# Editing a nanobody against a Campylobacter BspA protein

A tryptophan lies in a nonpolar patch among the loops of the target, a BspA family leucine-rich repeat surface protein from Campylobacter sp. Charged and polar side chains make up much of the remaining site.

Target sequence, possibly a single domain: MDTSAITDMSNLFLRAKRTNFSGIESWDTSNVITMEGMFARCTRFNIPIRCWNVNSIENMESMFNGAKIFNQSLDKWRPVNLKN

Starting nanobody (VHH): QVQLVESGGGLVQPGGSLRLSCAASGITIKNKRVGWYRQAPGKQRELVARSYVGNITNYADSVKGRFTISRDNDKSTVYLQMNSLKPEDTAVYYCNIRYYDDDTDELTDSWGQGTQVTVSS

Computed backbone of the complex, before any changes:
Amino acid sequence: MDTSAITDMSNLFLRAKRTNFSGIESWDTSNVITMEGMFARCTRFNIPIRCWNVNSIENMESMFNGAKIFNQSLDKWRPVNLKN
Amino acid sequence: QVQLVESGGGLVQPGGSLRLSCAASGITIKNKRVGWYRQAPGKQRELVARSYVGNITNYADSVKGRFTISRDNDKSTVYLQMNSLKPEDTAVYYCNIRYYDDDTDELTDSWGQGTQVTVSS
Repeated sequence: MDTSAITDMSNLFLRAKRTNFSGIESWDTSNVITMEGMFARCTRFNIPIRCWNVNSIENMESMFNGAKIFNQSLDKWRPVNLKN
Repeated sequence: QVQLVESGGGLVQPGGSLRLSCAASGITIKNKRVGWYRQAPGKQRELVARSYVGNITNYADSVKGRFTISRDNDKSTVYLQMNSLKPEDTAVYYCNIRYYDDDTDELTDSWGQGTQVTVSS
């Protein structure tokens, strides 16, 4: 799937309870402006997304709120435009 | 239920330092947005610093390079290290956590009662 043109991923998986998020780790997120609520309440989400390019993100509000088991490193994330 | 208790405020001279703590009870803070806000007399409450997930943070321009937000998820505690304090930093400082309420499934804010920071010579 080519995600390179996507700018808005807000609430994309809000409250999803599935365990299979396979493939999203390879998404091109470089043009995404908002991930507000993207994985909110995803109680089974724990995919390694450390290498996502988040440089364009302005809004991460509640992105992982309620993602109870999420425990991946985000040490490469450089959200230099973050406002929320 | 959810309770936030700030501590560490006080009177300090310009150029001094203070470390604020916020103990959260009734909630885990991992993967939740936490933050510090402040309100000076006659002014609206304003953002100071937020901690999102991992080590991702955001600061008001007026405090960048002087203040550092941190957290200890295991102790459910949020910190604000304030260095190079100025009289303009005088305010009541409030701790905030934003979370989904388990009963209503609605995004909710909880606030502490505040701790006074006074910077005066």

Every structure and outcome here is a computed prediction, with no affinity measurement behind it. Residues are numbered sequentially along each chain, without an antibody numbering scheme.

The binder starts with CDR1 near target Glu61 and Asn65, CDR2 on the patch around target Trp77, and CDR3 reaching target Arg15 and Arg41. Each trial edits the best binder so far, called the template, and its edits carry forward only if they improve on it.

## Trial 1

What does p.Asn31Gln + p.Tyr52Phe do to the starting design?

The predicted effect is negative. In CDR1, Asn31 rests on target Phe64 and hydrogen-bonds to the backbone of Asn65, Ala67 and Phe70. Gln31 keeps only the Phe70 bond, suggesting that the longer amide fits less well. In CDR2, Phe52 covers target Leu82 and Asn84 as the tyrosine does.

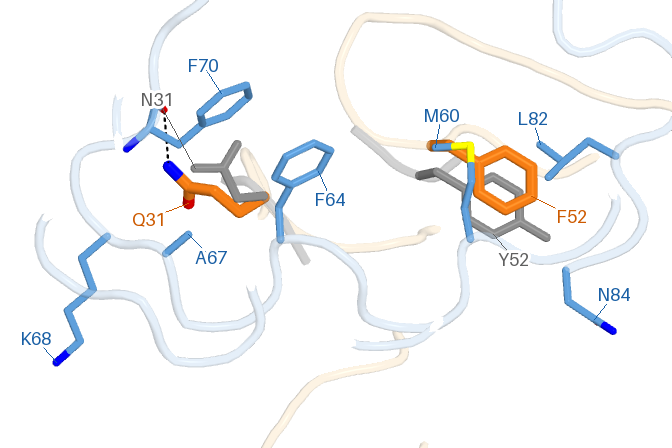
The p.Asn31Gln + p.Tyr52Phe edits, with old side chains gray, new ones orange, and target residues including Phe64, Phe70 and Leu82 blue. These views use one predicted model apiece and draw its polar contacts as dashes; the description keeps to bonds found in a majority of the models.

## Trial 2

How does CDR3 respond to p.Tyr99Leu + p.Tyr100Leu?

The pair is predicted to be neutral. Binder position 99 only grazes target Asn65 either way. Leu100 trades the tyrosine's contacts with target Ala40, Arg41 and Asn65 for packing on Ser62 and a backbone hydrogen bond to Arg41, perhaps an even exchange.

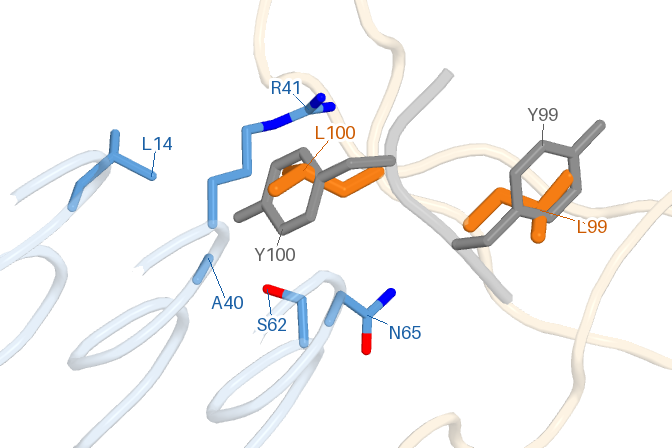
The p.Tyr99Leu + p.Tyr100Leu edits near target Arg41, Ser62 and Asn65, with the old binder laid onto the new pose.

## Trial 3

What follows from p.Arg98Lys + p.Leu107Arg, both in CDR3?

These edits are predicted to improve binding, and both enter the template. Lys98 preserves the salt bridge to target Glu61 and the backbone hydrogen bond to Asn65. Where Leu107 hardly reaches the target, Arg107 forms salt bridges with its Glu36 and Glu61. The added charge pairing may help, but neither edit is tested alone.

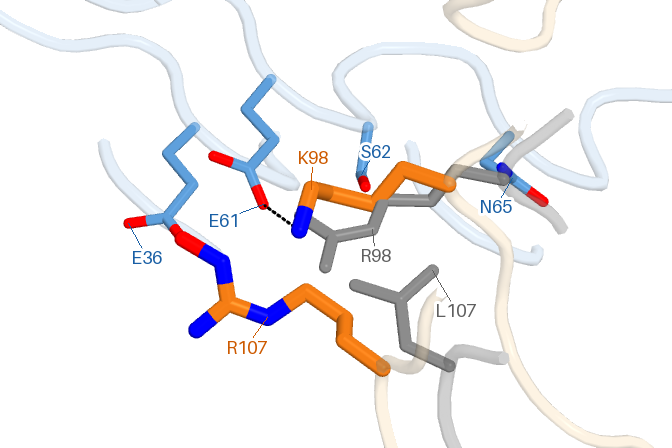
The p.Arg98Lys + p.Leu107Arg edits beside target Glu36, Glu61, Ser62 and Asn65.

## Trial 4

How does p.Arg50Tyr + p.Tyr100Leu fare?

It is computed to be strongly unfavorable. In CDR2, Arg50 hydrogen-bonds to the backbone of target Lys83, whereas Tyr50 makes little contact. Binder Leu100 gives up packing on target Leu14 and Ala40, and binder Asn31 loses hydrogen bonds. Leu100 is tolerated in trial 2, so suspicion falls on Tyr50, although the templates differ.

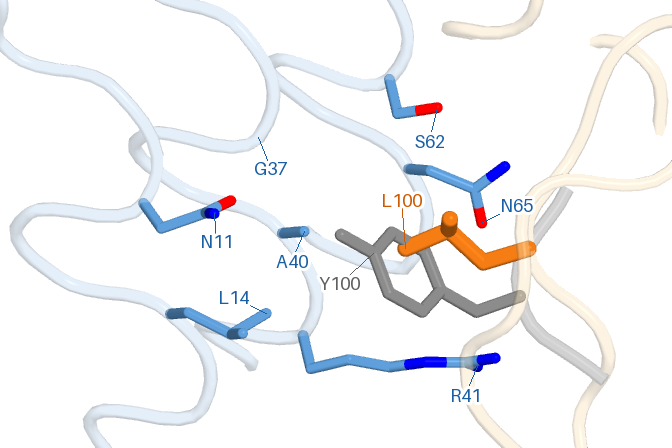
The p.Tyr100Leu edit among target Leu14, Ala40, Arg41, Ser62 and Asn65.

## Trial 5

What happens with p.Asn31Arg + p.Tyr99Leu?

The combination is predicted to impair binding. Binder Arg31 spreads onto target Ala67 and Lys68 but lacks the backbone bond to Asn65, while binder Leu99 has no steady contact. Binder Arg33 also loses its salt bridge to target Glu61, so the longer side chain may gain contacts at its neighbors' expense.

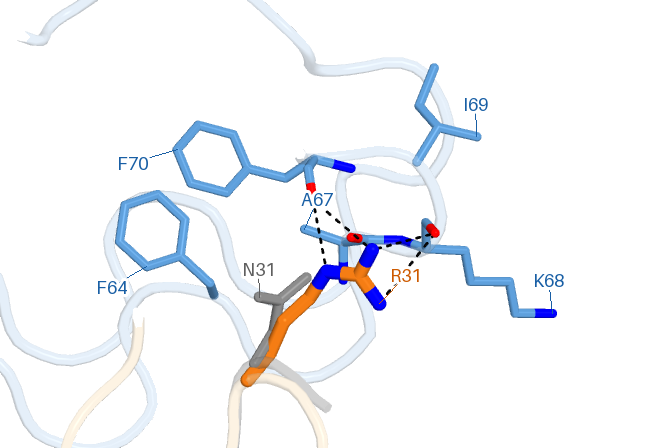
The p.Asn31Arg edit beside target Phe64, Ala67, Lys68 and Phe70.

## Trial 6

What is the effect of p.Arg33Lys + p.Tyr99Glu?

The predicted effect is strongly negative. In the template, CDR1 Arg33 pairs with target Glu61, and CDR3 Tyr99 brushes target Asn65. The edited binder cannot be placed reliably, so contacts cannot explain the result.

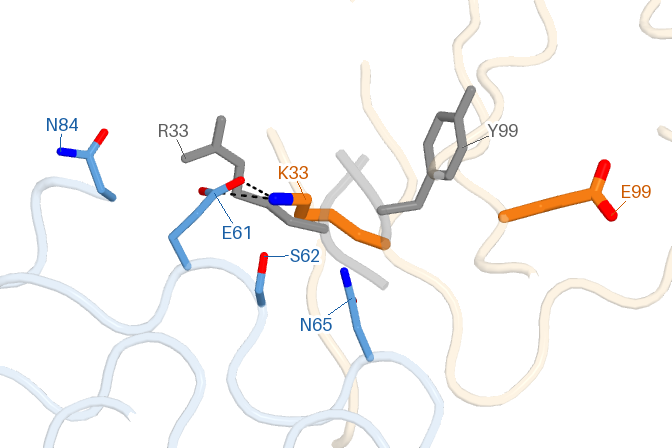
The p.Arg33Lys + p.Tyr99Glu edits with target Glu61, Ser62, Asn65 and Asn84.

## Trial 7

Does p.Val53Phe + p.Lys98Arg make a difference?

It is predicted to be deleterious. In CDR2, Phe53 reaches target Met60, Met63 and Trp77 but leaves Phe70, which valine touches. Binder Arg98 holds the salt bridge to target Glu61 without the backbone bond to Asn65. Either the ring's bulk or the return to arginine could be responsible.

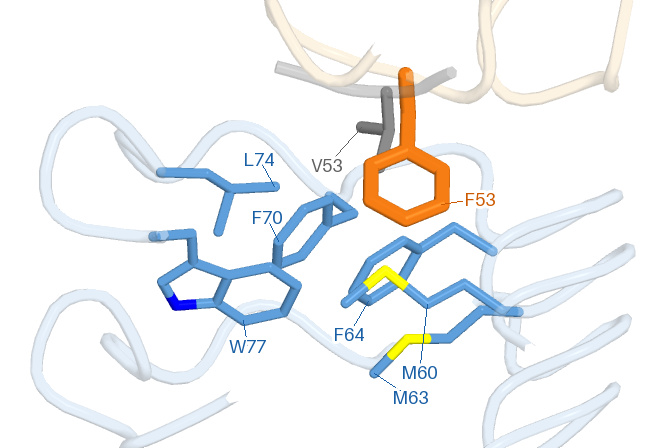
The p.Val53Phe edit among target Met60, Phe64, Phe70 and Trp77.

## Trial 8

Where does p.Ile56Phe + p.Asp101Met lead?

The result is computed to be unfavorable. In CDR2, Ile56 touches target Trp77, and Phe56 adds target Leu74 and Pro79. Binder position 101 stays peripheral. Meanwhile CDR1 loses hydrogen bonds to target Asn65 and Phe70 and its salt bridge to Glu61, hinting that extra bulk shifts the binder.

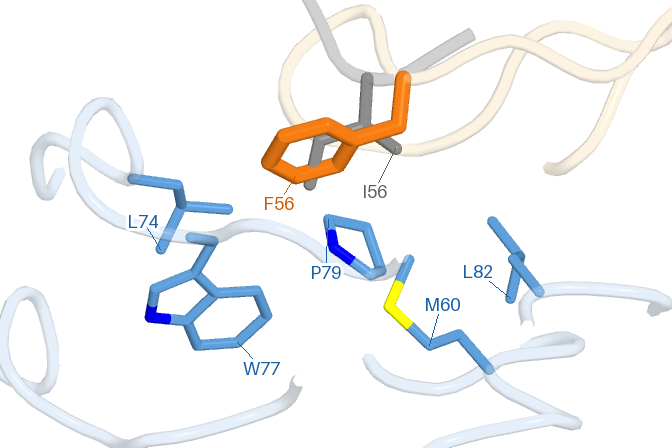
The p.Ile56Phe edit against target Leu74, Trp77 and Pro79.

## Trial 9

What do the threonines of p.Lys32Thr + p.Tyr100Thr bring?

Their predicted effect is neutral. Binder Thr32 largely gives up the lysine's contact with target Asn65, while binder Thr100 replaces broad aromatic packing with a hydrogen bond to that residue. A new backbone bond from binder Asp102 to target Arg41 may help compensate.

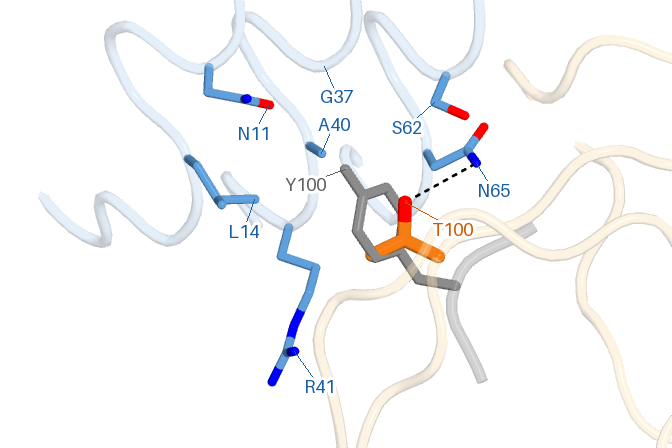
The p.Tyr100Thr edit near target Ala40, Arg41 and Asn65.

## Trial 10

How does p.Gly54Asp + p.Tyr100Met compare with the template?

Predicted binding is essentially unchanged. In CDR2, Asp54 touches target Leu74 and bonds to its backbone, where glycine scarcely reaches. The binder's flexible Met100 covers target Ala40, Ser62 and Asn65. Hydrogen bonds lost at binder Asn31, Lys98 and Asp105 may offset the gains.

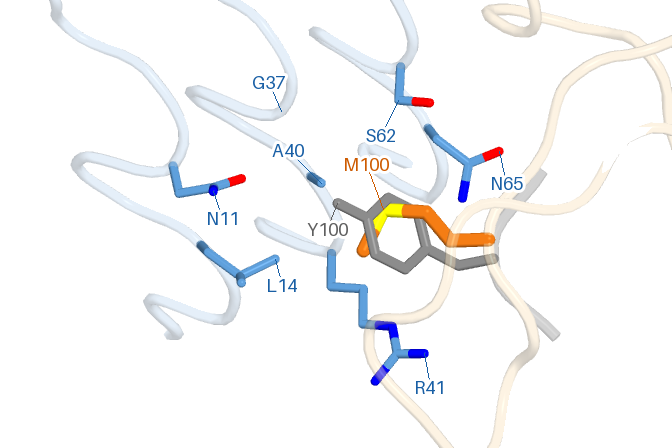
The p.Tyr100Met edit near target Ala40, Ser62 and Asn65.

## Trial 11

What does p.Tyr99Pro + p.Asp101Glu do in CDR3?

It is predicted to impair binding. Both original residues have only glancing contacts. Pro99 gains a backbone hydrogen bond to target Asn65, and Glu101 finds no steady partner. Binder Asn31 and Asp105 lose backbone bonds, possibly because proline's rigid ring alters how the loops sit.

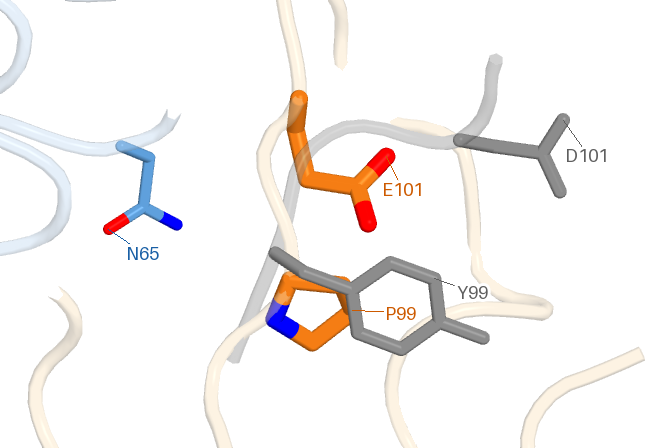
The p.Tyr99Pro + p.Asp101Glu edits with target Asn65.

## Trial 12

What comes of p.Arg33Glu + p.Arg107Leu?

The pair is predicted to be beneficial and joins Lys98 in the template. Binder Glu33 gains a hydrogen bond to the backbone of target Ser62, but puts a like charge beside Glu61 in place of a salt bridge. Restoring binder Leu107 removes salt bridges to target Glu36 and Glu61.

The contacts explain this poorly. One possibility is that binder Lys98 suffices to pair with target Glu61, and further positive charges crowd it.

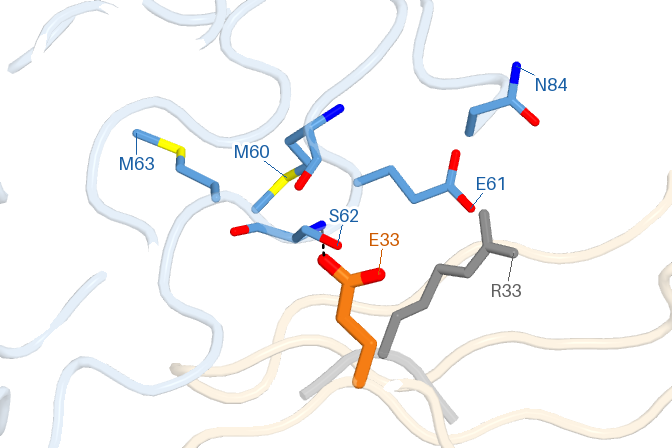
The p.Arg33Glu edit beside target Met60, Glu61 and Ser62.

## Trial 13

How does the new template take p.Glu33Arg + p.Tyr100Phe?

The predicted effect is negative. Binder Arg33 regains its salt bridge to target Glu61 but lacks the Ser62 bond, and binder Lys98 loses its own bridge, which suggests competition for one carboxylate. Binder Phe100 keeps the tyrosine's packing partners, though a cost from the missing hydroxyl cannot be excluded.

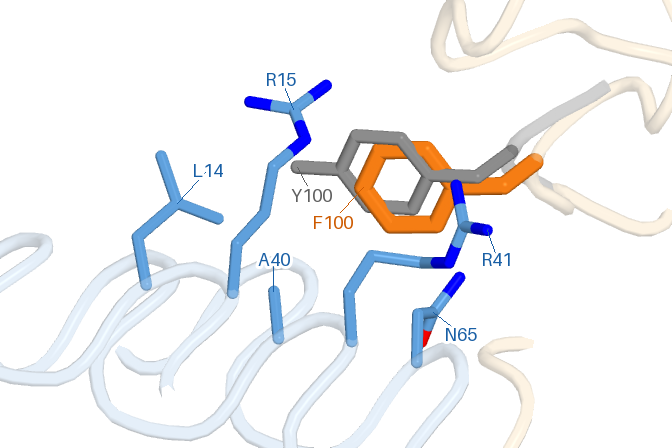
The p.Tyr100Phe edit against target Ala40, Arg41 and Asn65.

## Trial 14

What results from p.Asn31Tyr + p.Leu107Ile?

The edits are computed to be highly unfavorable. In this template, binder Asn31 only skims the target loop from Phe64 to Lys68. Tyr31 reaches target Phe70 and hydrogen-bonds to Asn71, while binder position 107 remains marginal. Binder Asp105 loses its backbone bond to target Arg15, but the contacts hardly account for so large a drop.

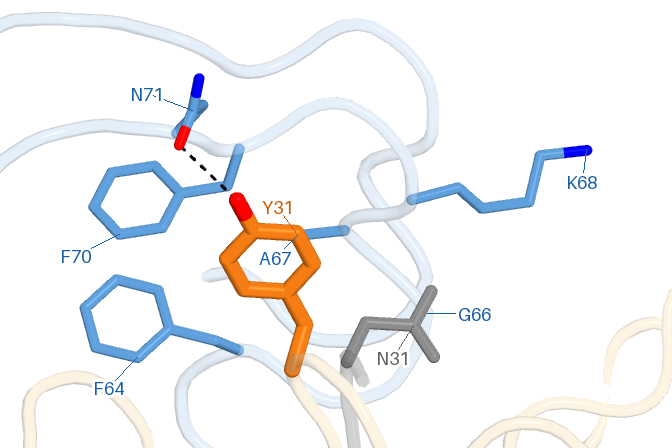
The p.Asn31Tyr edit near target Phe64, Phe70 and Asn71.

## Trial 15

And what about p.Asn31Phe + p.Asn58Ile?

This pair is predicted to be strongly deleterious. Binder Phe31 lies on target Ala67 and Lys68 and bonds backbone to backbone with Gly66. In CDR2, Ile58 adds packing but cannot make the asparagine's hydrogen bond to the backbone of target Lys83. Losing either small amide may matter.

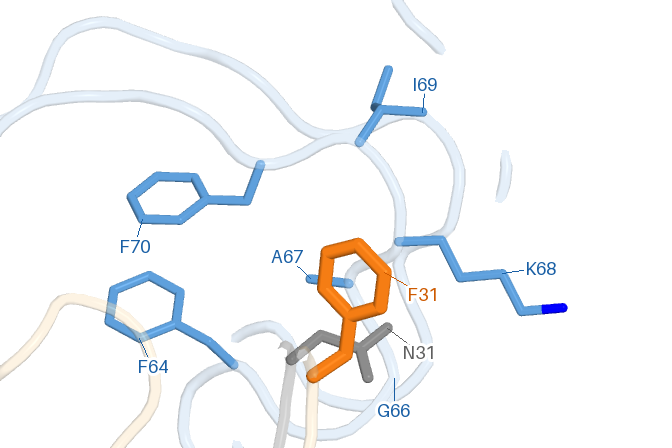
The p.Asn31Phe edit beside target Gly66, Ala67 and Lys68.

## Trial 16

How does p.Asp102Pro + p.Leu107Val affect the design?

It is predicted to impair binding severely. Binder Pro102 loses the aspartate's salt bridge to target Arg41, and nearby binder Asp105 loses packing and a backbone bond to target Arg15. Val107 gains contact with target Asn65. Disruption of the acidic stretch of CDR3 is a plausible cause.

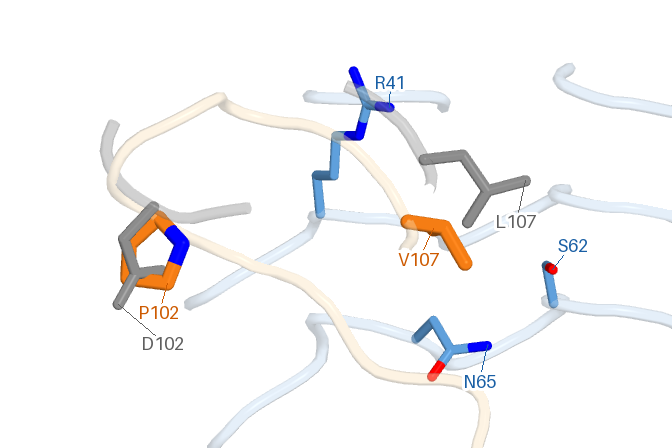
The p.Asp102Pro + p.Leu107Val edits with target Arg41, Ser62 and Asn65.

## Trial 17

What changes with p.Val53Ala + p.Tyr100Asp?

The outcome is computed to be unfavorable. Binder Ala53 still touches target Phe64 but no longer reaches Phe70. Binder Asp100 gains a salt bridge to target Arg41 while leaving Ala40 and Asn65. The new charge pair apparently does not repay the lost packing.

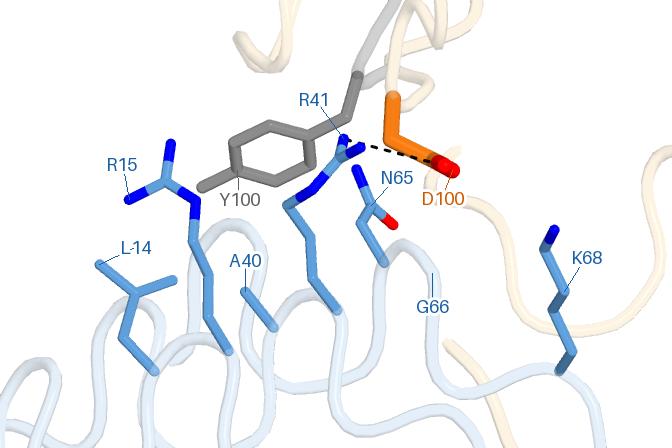
The p.Tyr100Asp edit near target Ala40, Arg41 and Asn65.

## Trial 18

How does p.Glu33Arg + p.Asn58Tyr turn out?

The predicted effect is strongly negative. Binder Arg33 again exchanges the bond to target Ser62 for a salt bridge to Glu61. Binder Tyr58 rests on target Leu82 and Lys83 without the asparagine's hydrogen bond. As in trials 13 and 15, losing bonds to the target backbone may be the cost.

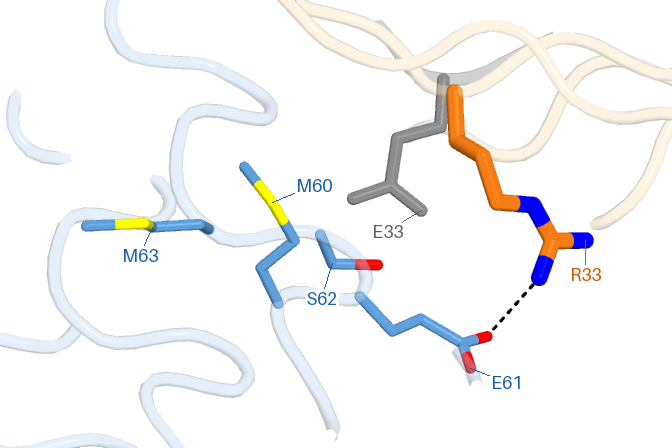
The p.Glu33Arg edit beside target Glu61, Ser62 and Met63.

## The best design and what the target wants

The best design is the template from trial 12: QVQLVESGGGLVQPGGSLRLSCAASGITIKNKEVGWYRQAPGKQRELVARSYVGNITNYADSVKGRFTISRDNDKSTVYLQMNSLKPEDTAVYYCNIKYYDDDTDELTDSWGQGTQVTVSS

It differs from the start by p.Arg33Glu + p.Arg98Lys, which together are predicted to improve binding greatly. Confidence in its modelled interface is moderate.

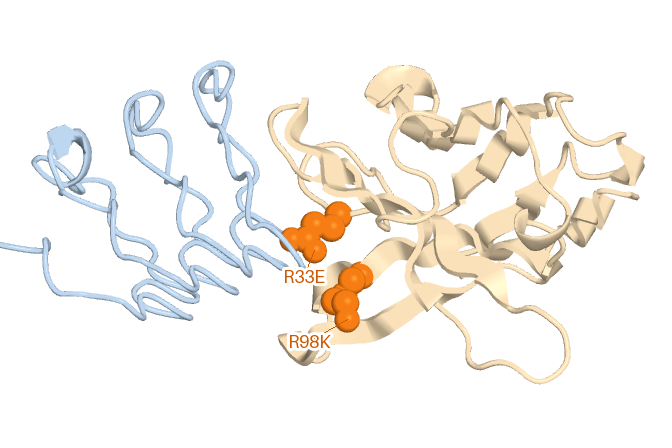
The whole final complex, with the target pale blue, the binder pale orange, and the side chains of p.Arg33Glu + p.Arg98Lys as orange spheres.

Because edits come in pairs, preferences at single positions are inferences. Around target Glu61, the predictions favor binder Lys98 as the salt-bridge partner, with binder Glu33 bonding to the backbone of target Ser62. Opposite target Arg15 and Arg41, they favor acidic side chains at binder positions 102 and 105. Binder Tyr100 packs nearby, though leucine, threonine and methionine each appear there in a neutral pair.

On the nonpolar patch, the predictions favor the binder's medium-sized, branched Val53 and Ile56. Along target Leu82 to Asn84, they favor keeping binder Arg50, Tyr52 and Asn58, all capable of hydrogen bonding.

In the binder, they disfavor enlarging Asn31, placing phenylalanine at 53 or 56, shrinking Val53, and putting proline at 99 or 102. Several of those variants gain local contacts while losing others, so an edit is best judged across the whole predicted interface.